Designing a minibinder against Staphylococcus aureus Ebh

The starting design is a three-helix minibinder of 84 residues that lies against helices of the extracellular matrix-binding protein Ebh from Staphylococcus aureus. All structures and binding effects described here are computed predictions, not measurements.

Target sequence, possibly a single domain of Ebh: MDANAINQIATQVTSTKNALDGTHNLTQAKQTATNAIDGATNLNKAQKDALKAQVTSAQRVANVTNIQQTANELNTAMGQLQHGIDDENTTKQTQNIVTLNKVRKLLMIKL

Starting binder: DDDDDEEILEELVEEFFKLKDQVIKTKKMIKKTKNPKVRALLKVGHKSWRSEFKEVFEEIKDIIGGKNEELLELIEEIYDETMN

The two are predicted to dock like this:
Amino acid sequence: MDANAINQIATQVTSTKNALDGTHNLTQAKQTATNAIDGATNLNKAQKDALKAQVTSAQRVANVTNIQQTANELNTAMGQLQHGIDDENTTKQTQNIVTLNKVRKLLMIKL
Amino acid sequence: DDDDDEEILEELVEEFFKLKDQVIKTKKMIKKTKNPKVRALLKVGHKSWRSEFKEVFEEIKDIIGGKNEELLELIEEIYDETMN
Repeated sequence: MDANAINQIATQVTSTKNALDGTHNLTQAKQTATNAIDGATNLNKAQKDALKAQVTSAQRVANVTNIQQTANELNTAMGQLQHGIDDENTTKQTQNIVTLNKVRKLLMIKL
Repeated sequence: DDDDDEEILEELVEEFFKLKDQVIKTKKMIKKTKNPKVRALLKVGHKSWRSEFKEVFEEIKDIIGGKNEELLELIEEIYDETMN
């Protein structure tokens, strides 16, 4: 085996290792993103399923990271909006409490 | 039995109001969100919450039946206002 054949084999081994490392990094990024999406308590199943489909289709770690960041930001925004509800929603929230109490009273009468 | 129906109805009414809030919240967020990827995820969530809200509403109607027209009318009014 001559020196050119040895160098070609060494180049092919290095290229194969780099490809395997990239595939492993992508798989790890996808698992991390999927776990974050599953833990996003303010998103519903349909949103989680759509985000997971994007993760599955992603070909690059950067794309997976961007999807995860979008999921986290949306989840945070959905949680924070509860505190930003305007005065009209506050009145409706009071009516909801009155309605729930009426339901409880009617249930105690056992209709 | 009747005690089981009472507990089920109370849980459904609580879920009804939680879903009402999510339908209203996501409708407002869709109007204000410019990022098309975020807005698409909001629309997916909104459609799913509307579907769940309808399902819970129908279950509440089935349990109430004809037993309390005042409660049924109140629940129907809230549902129609939220969905329209």

Binder helix 1 runs along the target, with E6, L9 and V13 against the patch formed by target V103 and L107, and K25, T26 and M29 around target M78. In helix 2, binder L41 and L42 cover target L74, while binder W49 rests on target N44, Q47 and M78. Helix 3 meets the target between K92 and L106.

1. Q: What follows from changing binder M to L at position 29 and F to M at position 53?

A: The modelled interface improves, and this candidate becomes the working design. Binder L29 touches target A77, M78 and L81 just as methionine does, and position 53 has no steady target contact in either form. Hydrogen bonds appear from binder D21 to target N96 and binder N35 to target E73. The fit may shift subtly, but neither change can be credited alone.

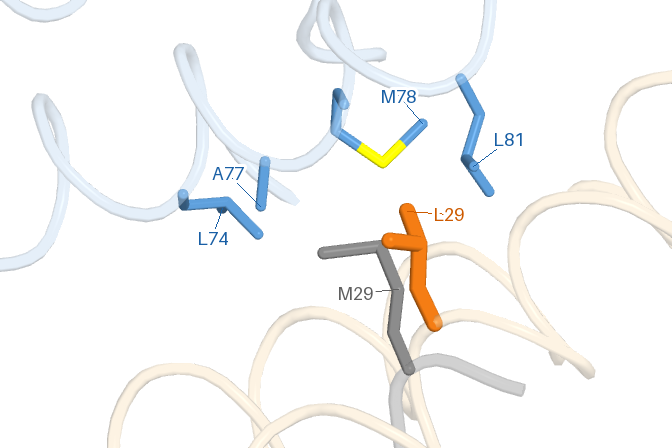
M to L at position 29, with the old side chain gray, the new one orange, and target L74, A77, M78 and L81 blue. Here and below, any dashes link polar atoms that lie close in one sampled model; the description keeps to bonds found in a majority of the models.

2. Q: How does the binder fare with E to W at position 10, K to R at 28, V to Y at 44 and L to Y at 74?

A: It is a far poorer predicted binder, with no reliable placement on the target. In the working design, binder E10 touches target L107, binder V44 touches target A46, and binder L74 meets target T99, K102 and V103. Aromatic rings may crowd these sites, though no dependable structure confirms it.

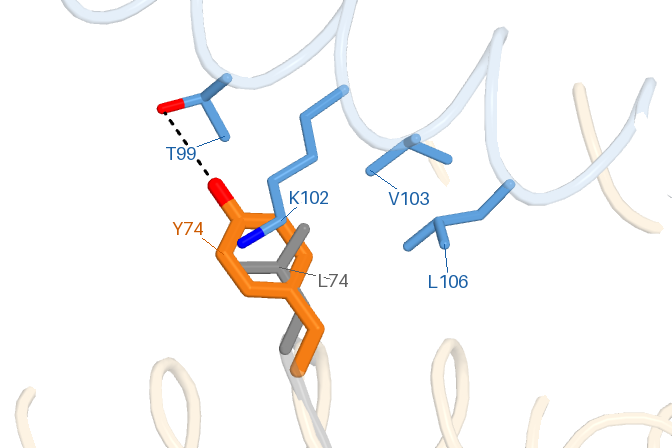
L to Y at position 74, shown with target T99, K102, V103 and L106.

3. Q: What about E to A at position 6, L to I at 9, F to L at 17 and W to D at 49?

A: The combination is expected to reduce affinity. Binder A6 and I9 both reach target L107, but binder D49 only grazes target N44, giving up tryptophan's contacts with target Q47 and M78. Binder K25, T26 and L29 also leave M78. Uncovering this hydrophobic target residue is a plausible cause.

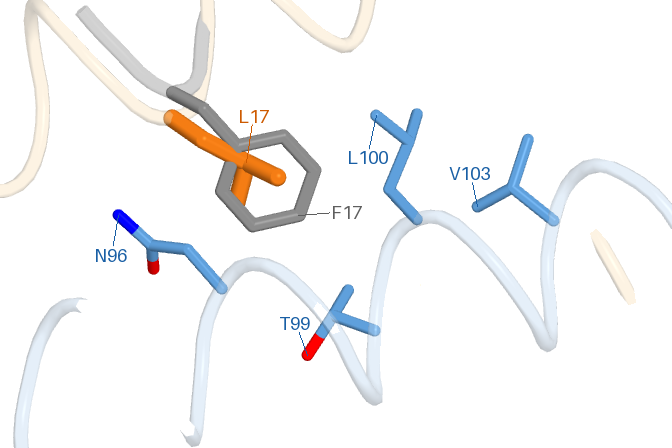
F to L at position 17, near target N96, T99, L100 and V103.

4. Q: What happens with V to W at position 13 and V to N at position 44?

A: The pair is predicted to be severely damaging, and no trustworthy pose emerges. The two valines rest on target V103 and A46, respectively. Tryptophan may be too large, or asparagine too polar beside alanine's methyl group; the effects cannot be separated.

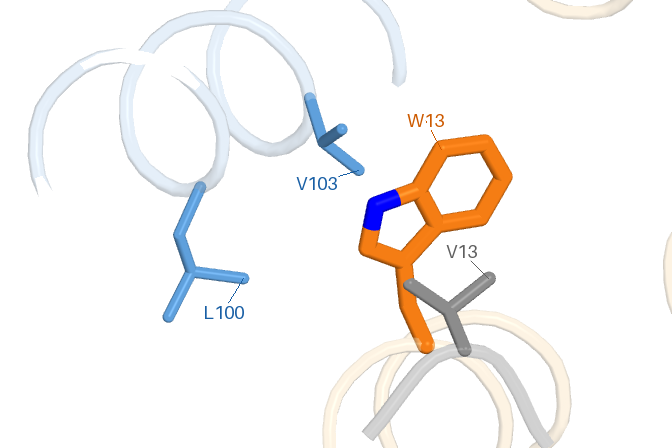
V to W at position 13, shown with target L100 and V103.

5. Q: What is the effect of T to L at position 26 and L to M at position 42?

A: This candidate is a better predicted binder and becomes the working design. Binder L26 reaches target L81 as well as M78, while binder M42 keeps the contact with target L74. Binder W49 also gains target L81. Fuller cover of this hydrophobic patch seems to outweigh losses elsewhere, including binder D21's hydrogen bond to target N96.

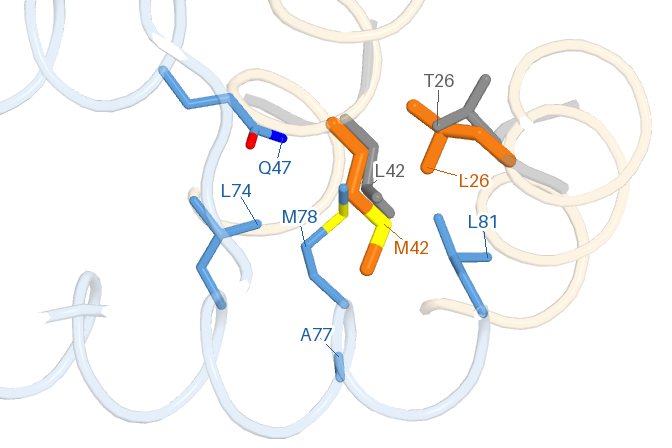
T to L at position 26 and L to M at 42, with target L74, M78 and L81.

6. Q: What comes of L to R at position 26, K to N at 28, L to V at 41 and S to G at 48?

A: The candidate is far inferior by the score and cannot be placed with confidence. Arginine would bring charge to target M78 and L81, and the shorter valine may not reach target L51 and L74 as binder L41 does. Either could contribute.

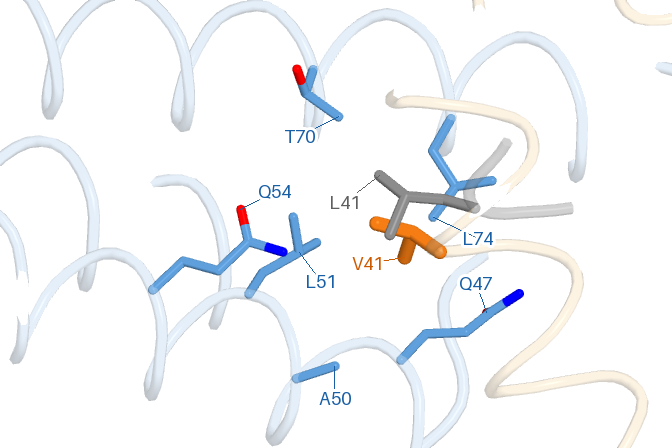
L to V at position 41, shown with target Q47, L51 and L74.

7. Q: How do D to I at position 5 and K to E at position 25 fare?

A: They are predicted to be tolerated, without a gain, so the working design stays. Position 5 remains outside the interface. Binder E25 loses lysine's hydrogen bond to the target L81 backbone and forms a salt bridge with target K92, but sits near negatively charged target E88. These effects may cancel.

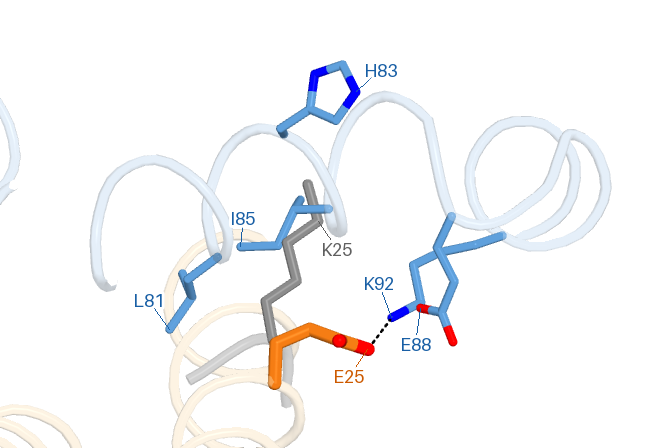
K to E at position 25, among target L81, I85, E88 and K92.

8. Q: What about E to D at position 14, K to Y at 28, L to I at 29 and E to D at 70?

A: Expected affinity is about the same, and the changes are not kept. Binder D14 gains a salt bridge to target R104, while binder D70 loses the one to target K102. Y28 removes a binder charge near like-charged target K92, and binder I29 trades target M78 for Q80. Gains and losses appear balanced.

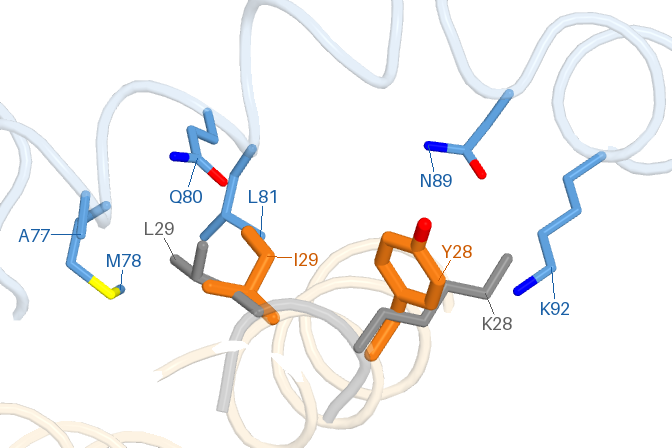
L to I at position 29 and K to Y at 28, with target M78, Q80, L81 and K92.

9. Q: What results from E to N at position 6 and L to R at position 29?

A: The candidate is level by the score and is set aside. Binder position 6 moves from target L111 to L107. Binder R29 leaves target M78, but lies against target A77 and L81 and hydrogen-bonds to Q80. A long stem with a polar tip apparently suits this edge of the patch.

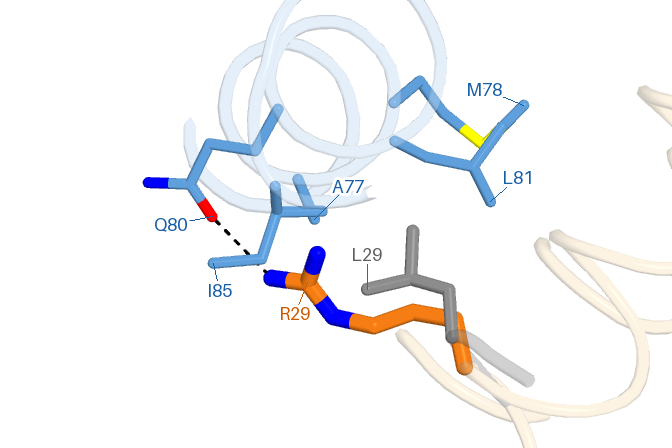
L to R at position 29, beside target A77, M78, Q80 and L81.

10. Q: What happens with V to F at position 13 and K to E at position 20?

A: Predicted binding hardly moves, leaving the working design in place. Binder F13 touches target V103 as valine does, so a ring can fit here. Binder E20 exchanges a hydrogen bond with target N96 for a salt bridge with target K92, seemingly an even trade.

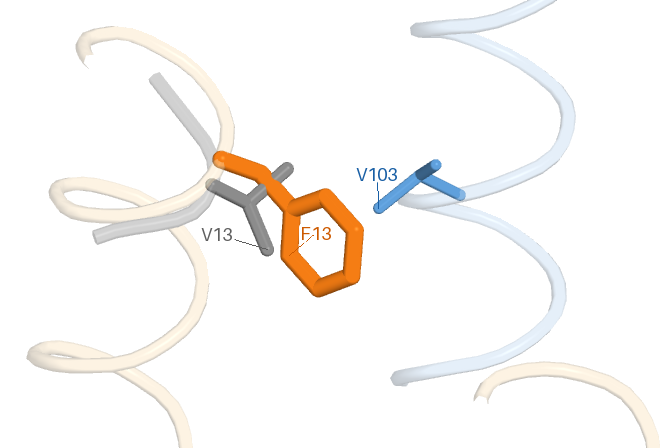
V to F at position 13, beside target V103.

11. Q: How does the binder fare with F to L at position 17, D to I at 21, L to Y at 29 and N to H at 68?

A: The set is expected to enhance affinity, and all four changes enter the working design. Binder I21 lies against target K92, Q93 and N96, where aspartate has no lasting contact; it probably covers the carbon portions of these polar residues. Binder L17 leaves target L100 and V103 but hydrogen-bonds through its backbone to target N96. Binder Y29 keeps target L81, loop residue H68 reaches target L107, and binder E10 gains a salt bridge to target R104. No single change is isolated as the cause.

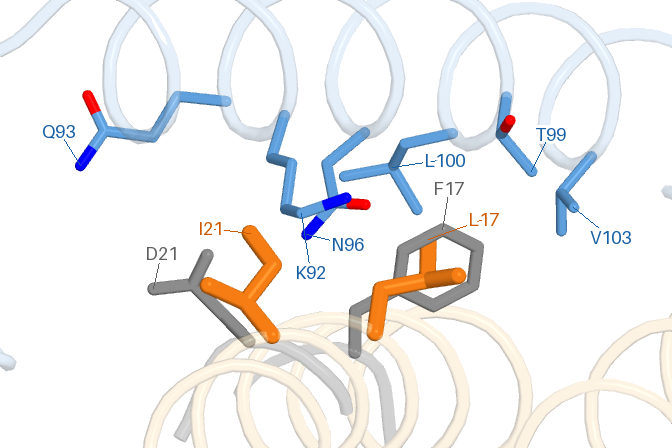
F to L at position 17 and D to I at 21, with target K92, Q93, N96 and T99.

12. Q: What is the effect of E to Q at position 10 and L to H at position 41?

A: Both are predicted to be tolerated, but neither is carried forward. Binder Q10 holds target R104 by a hydrogen bond instead of a salt bridge. Binder H41 retains leucine's contacts and adds target A50 and a hydrogen bond to target Q54. Losses at neighbouring binder V38 and M42 may offset this.

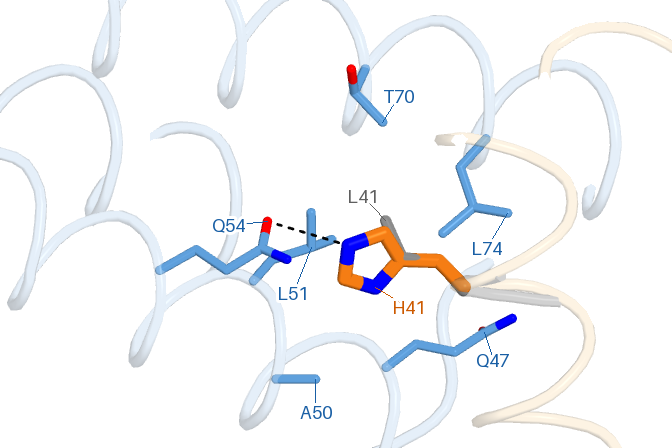
L to H at position 41, among target A50, L51, Q54 and L74.

13. Q: What about E to N at position 6 and L to F at position 41?

A: This is an equally good predicted binder, and the working design stands. Binder N6 adds a hydrogen bond to the target L107 backbone, and binder F41 extends to target A50, Q54 and T70. The contacts do not explain why no benefit follows.

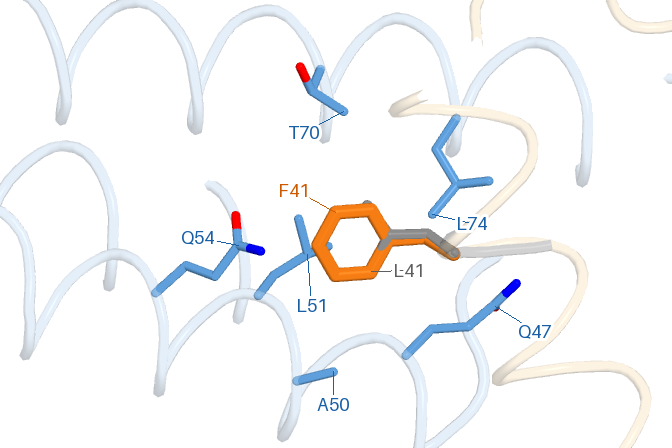
L to F at position 41, among target A50, L51, Q54, T70 and L74.

14. Q: What comes of E to D at position 10, V to I at 13, E to N at 14 and V to F at 38?

A: The modelled interface deteriorates sharply, and the binder shifts. Binder D10 keeps the salt bridge to target R104 but loses target I109. Binder I13, N14 and L17 leave target V103, L100 and N96, respectively, while binder F38 adds target T70. Helix 1 appears to be unseated, though the change responsible is unclear.

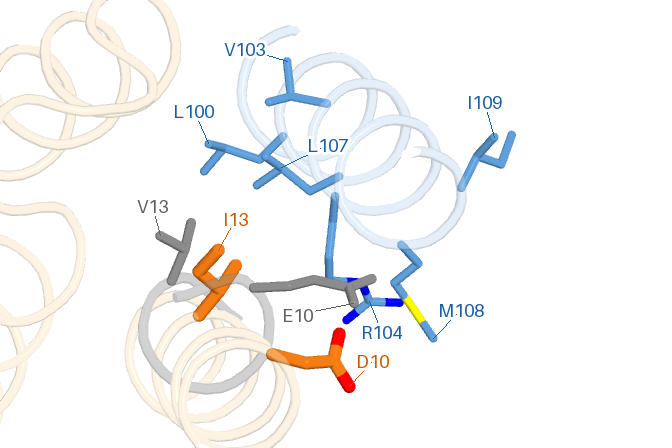
E to D at position 10 and V to I at 13, with target V103, R104 and I109.

15. Q: What results from E to D at position 6 and L to A at position 26?

A: The pair is expected to reduce affinity greatly. Binder D6 still touches target L107, but binder A26 loses target M78 and only brushes L81. Binder M42 also leaves target L74. Alanine's short reach is the likelier cause, although it is not tested alone.

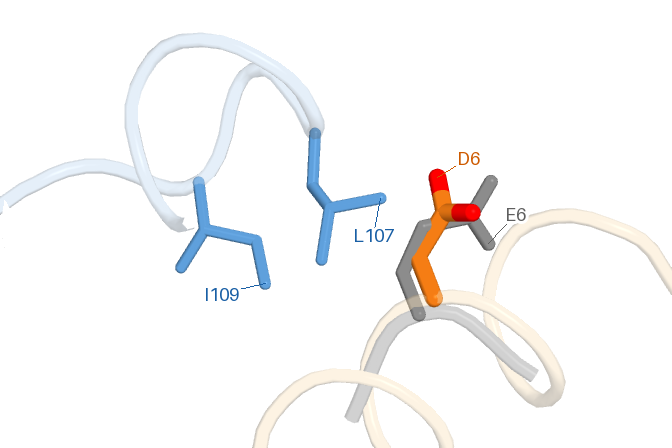
E to D at position 6, near target L107 and I109.

16. Q: What happens with Y to M at position 29, V to A at 44, and L to R at both 71 and 74?

A: The candidate is inferior by the score and is not kept. Binder M29 retains target L81, while binder A44 scarcely reaches target A46. In helix 3, R71 gives up leucine's packing against target V103 and L107, and both arginines hydrogen-bond to the target backbone as the binder moves. Charged side chains probably suit this hydrophobic surface poorly.

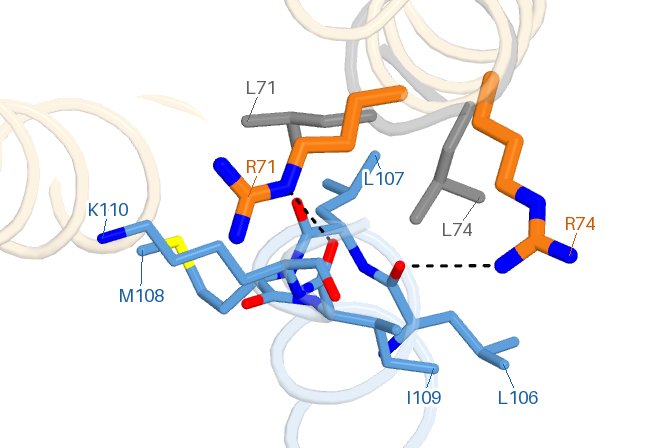
L to R at positions 71 and 74, with the old binder laid onto the new pose beside target L106, L107 and M108.

The best design overall is candidate 11, which builds on candidates 1 and 5. It is a far better predicted binder than the start, and its interface is modelled with confidence.

Final binder: DDDDDEEILEELVEEFLKLKIQVIKLKKYIKKTKNPKVRALMKVGHKSWRSEMKEVFEEIKDIIGGKHEELLELIEEIYDETMN

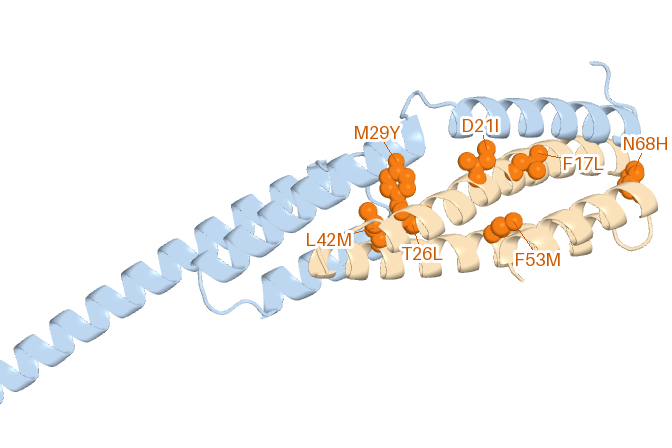
The whole final complex, with the target pale blue, the binder pale orange and side chains that differ from the start as orange spheres.

The predictions favor hydrophobic cover of target L51, L74, M78 and L81. Binder L26, L41, M42 and W49 supply it, with backbone hydrogen bonds from binder L41 and G45 to target Q47 and N44. A second patch, target V103 and L107, takes nonpolar side chains at binder positions 9, 13 and 71. Between the patches, binder L17 and I21 lie against target N96. Acidic binder E10 pairs with target R104, and basic binder K25 and K28 with target D86 and E88, though these charges appear replaceable. Position 29 accepts varied side chains, and position 41 accepts rings without a predicted gain.

The predictions argue against small or charged residues at position 26, aspartate at 49, tryptophan at 13, arginines at 71 and 74, and replacing valine at 44. Each of these cautions is an inference from candidates carrying more than one change. On this target, the models favor keeping both hydrophobic patches covered over adding polar contacts around them.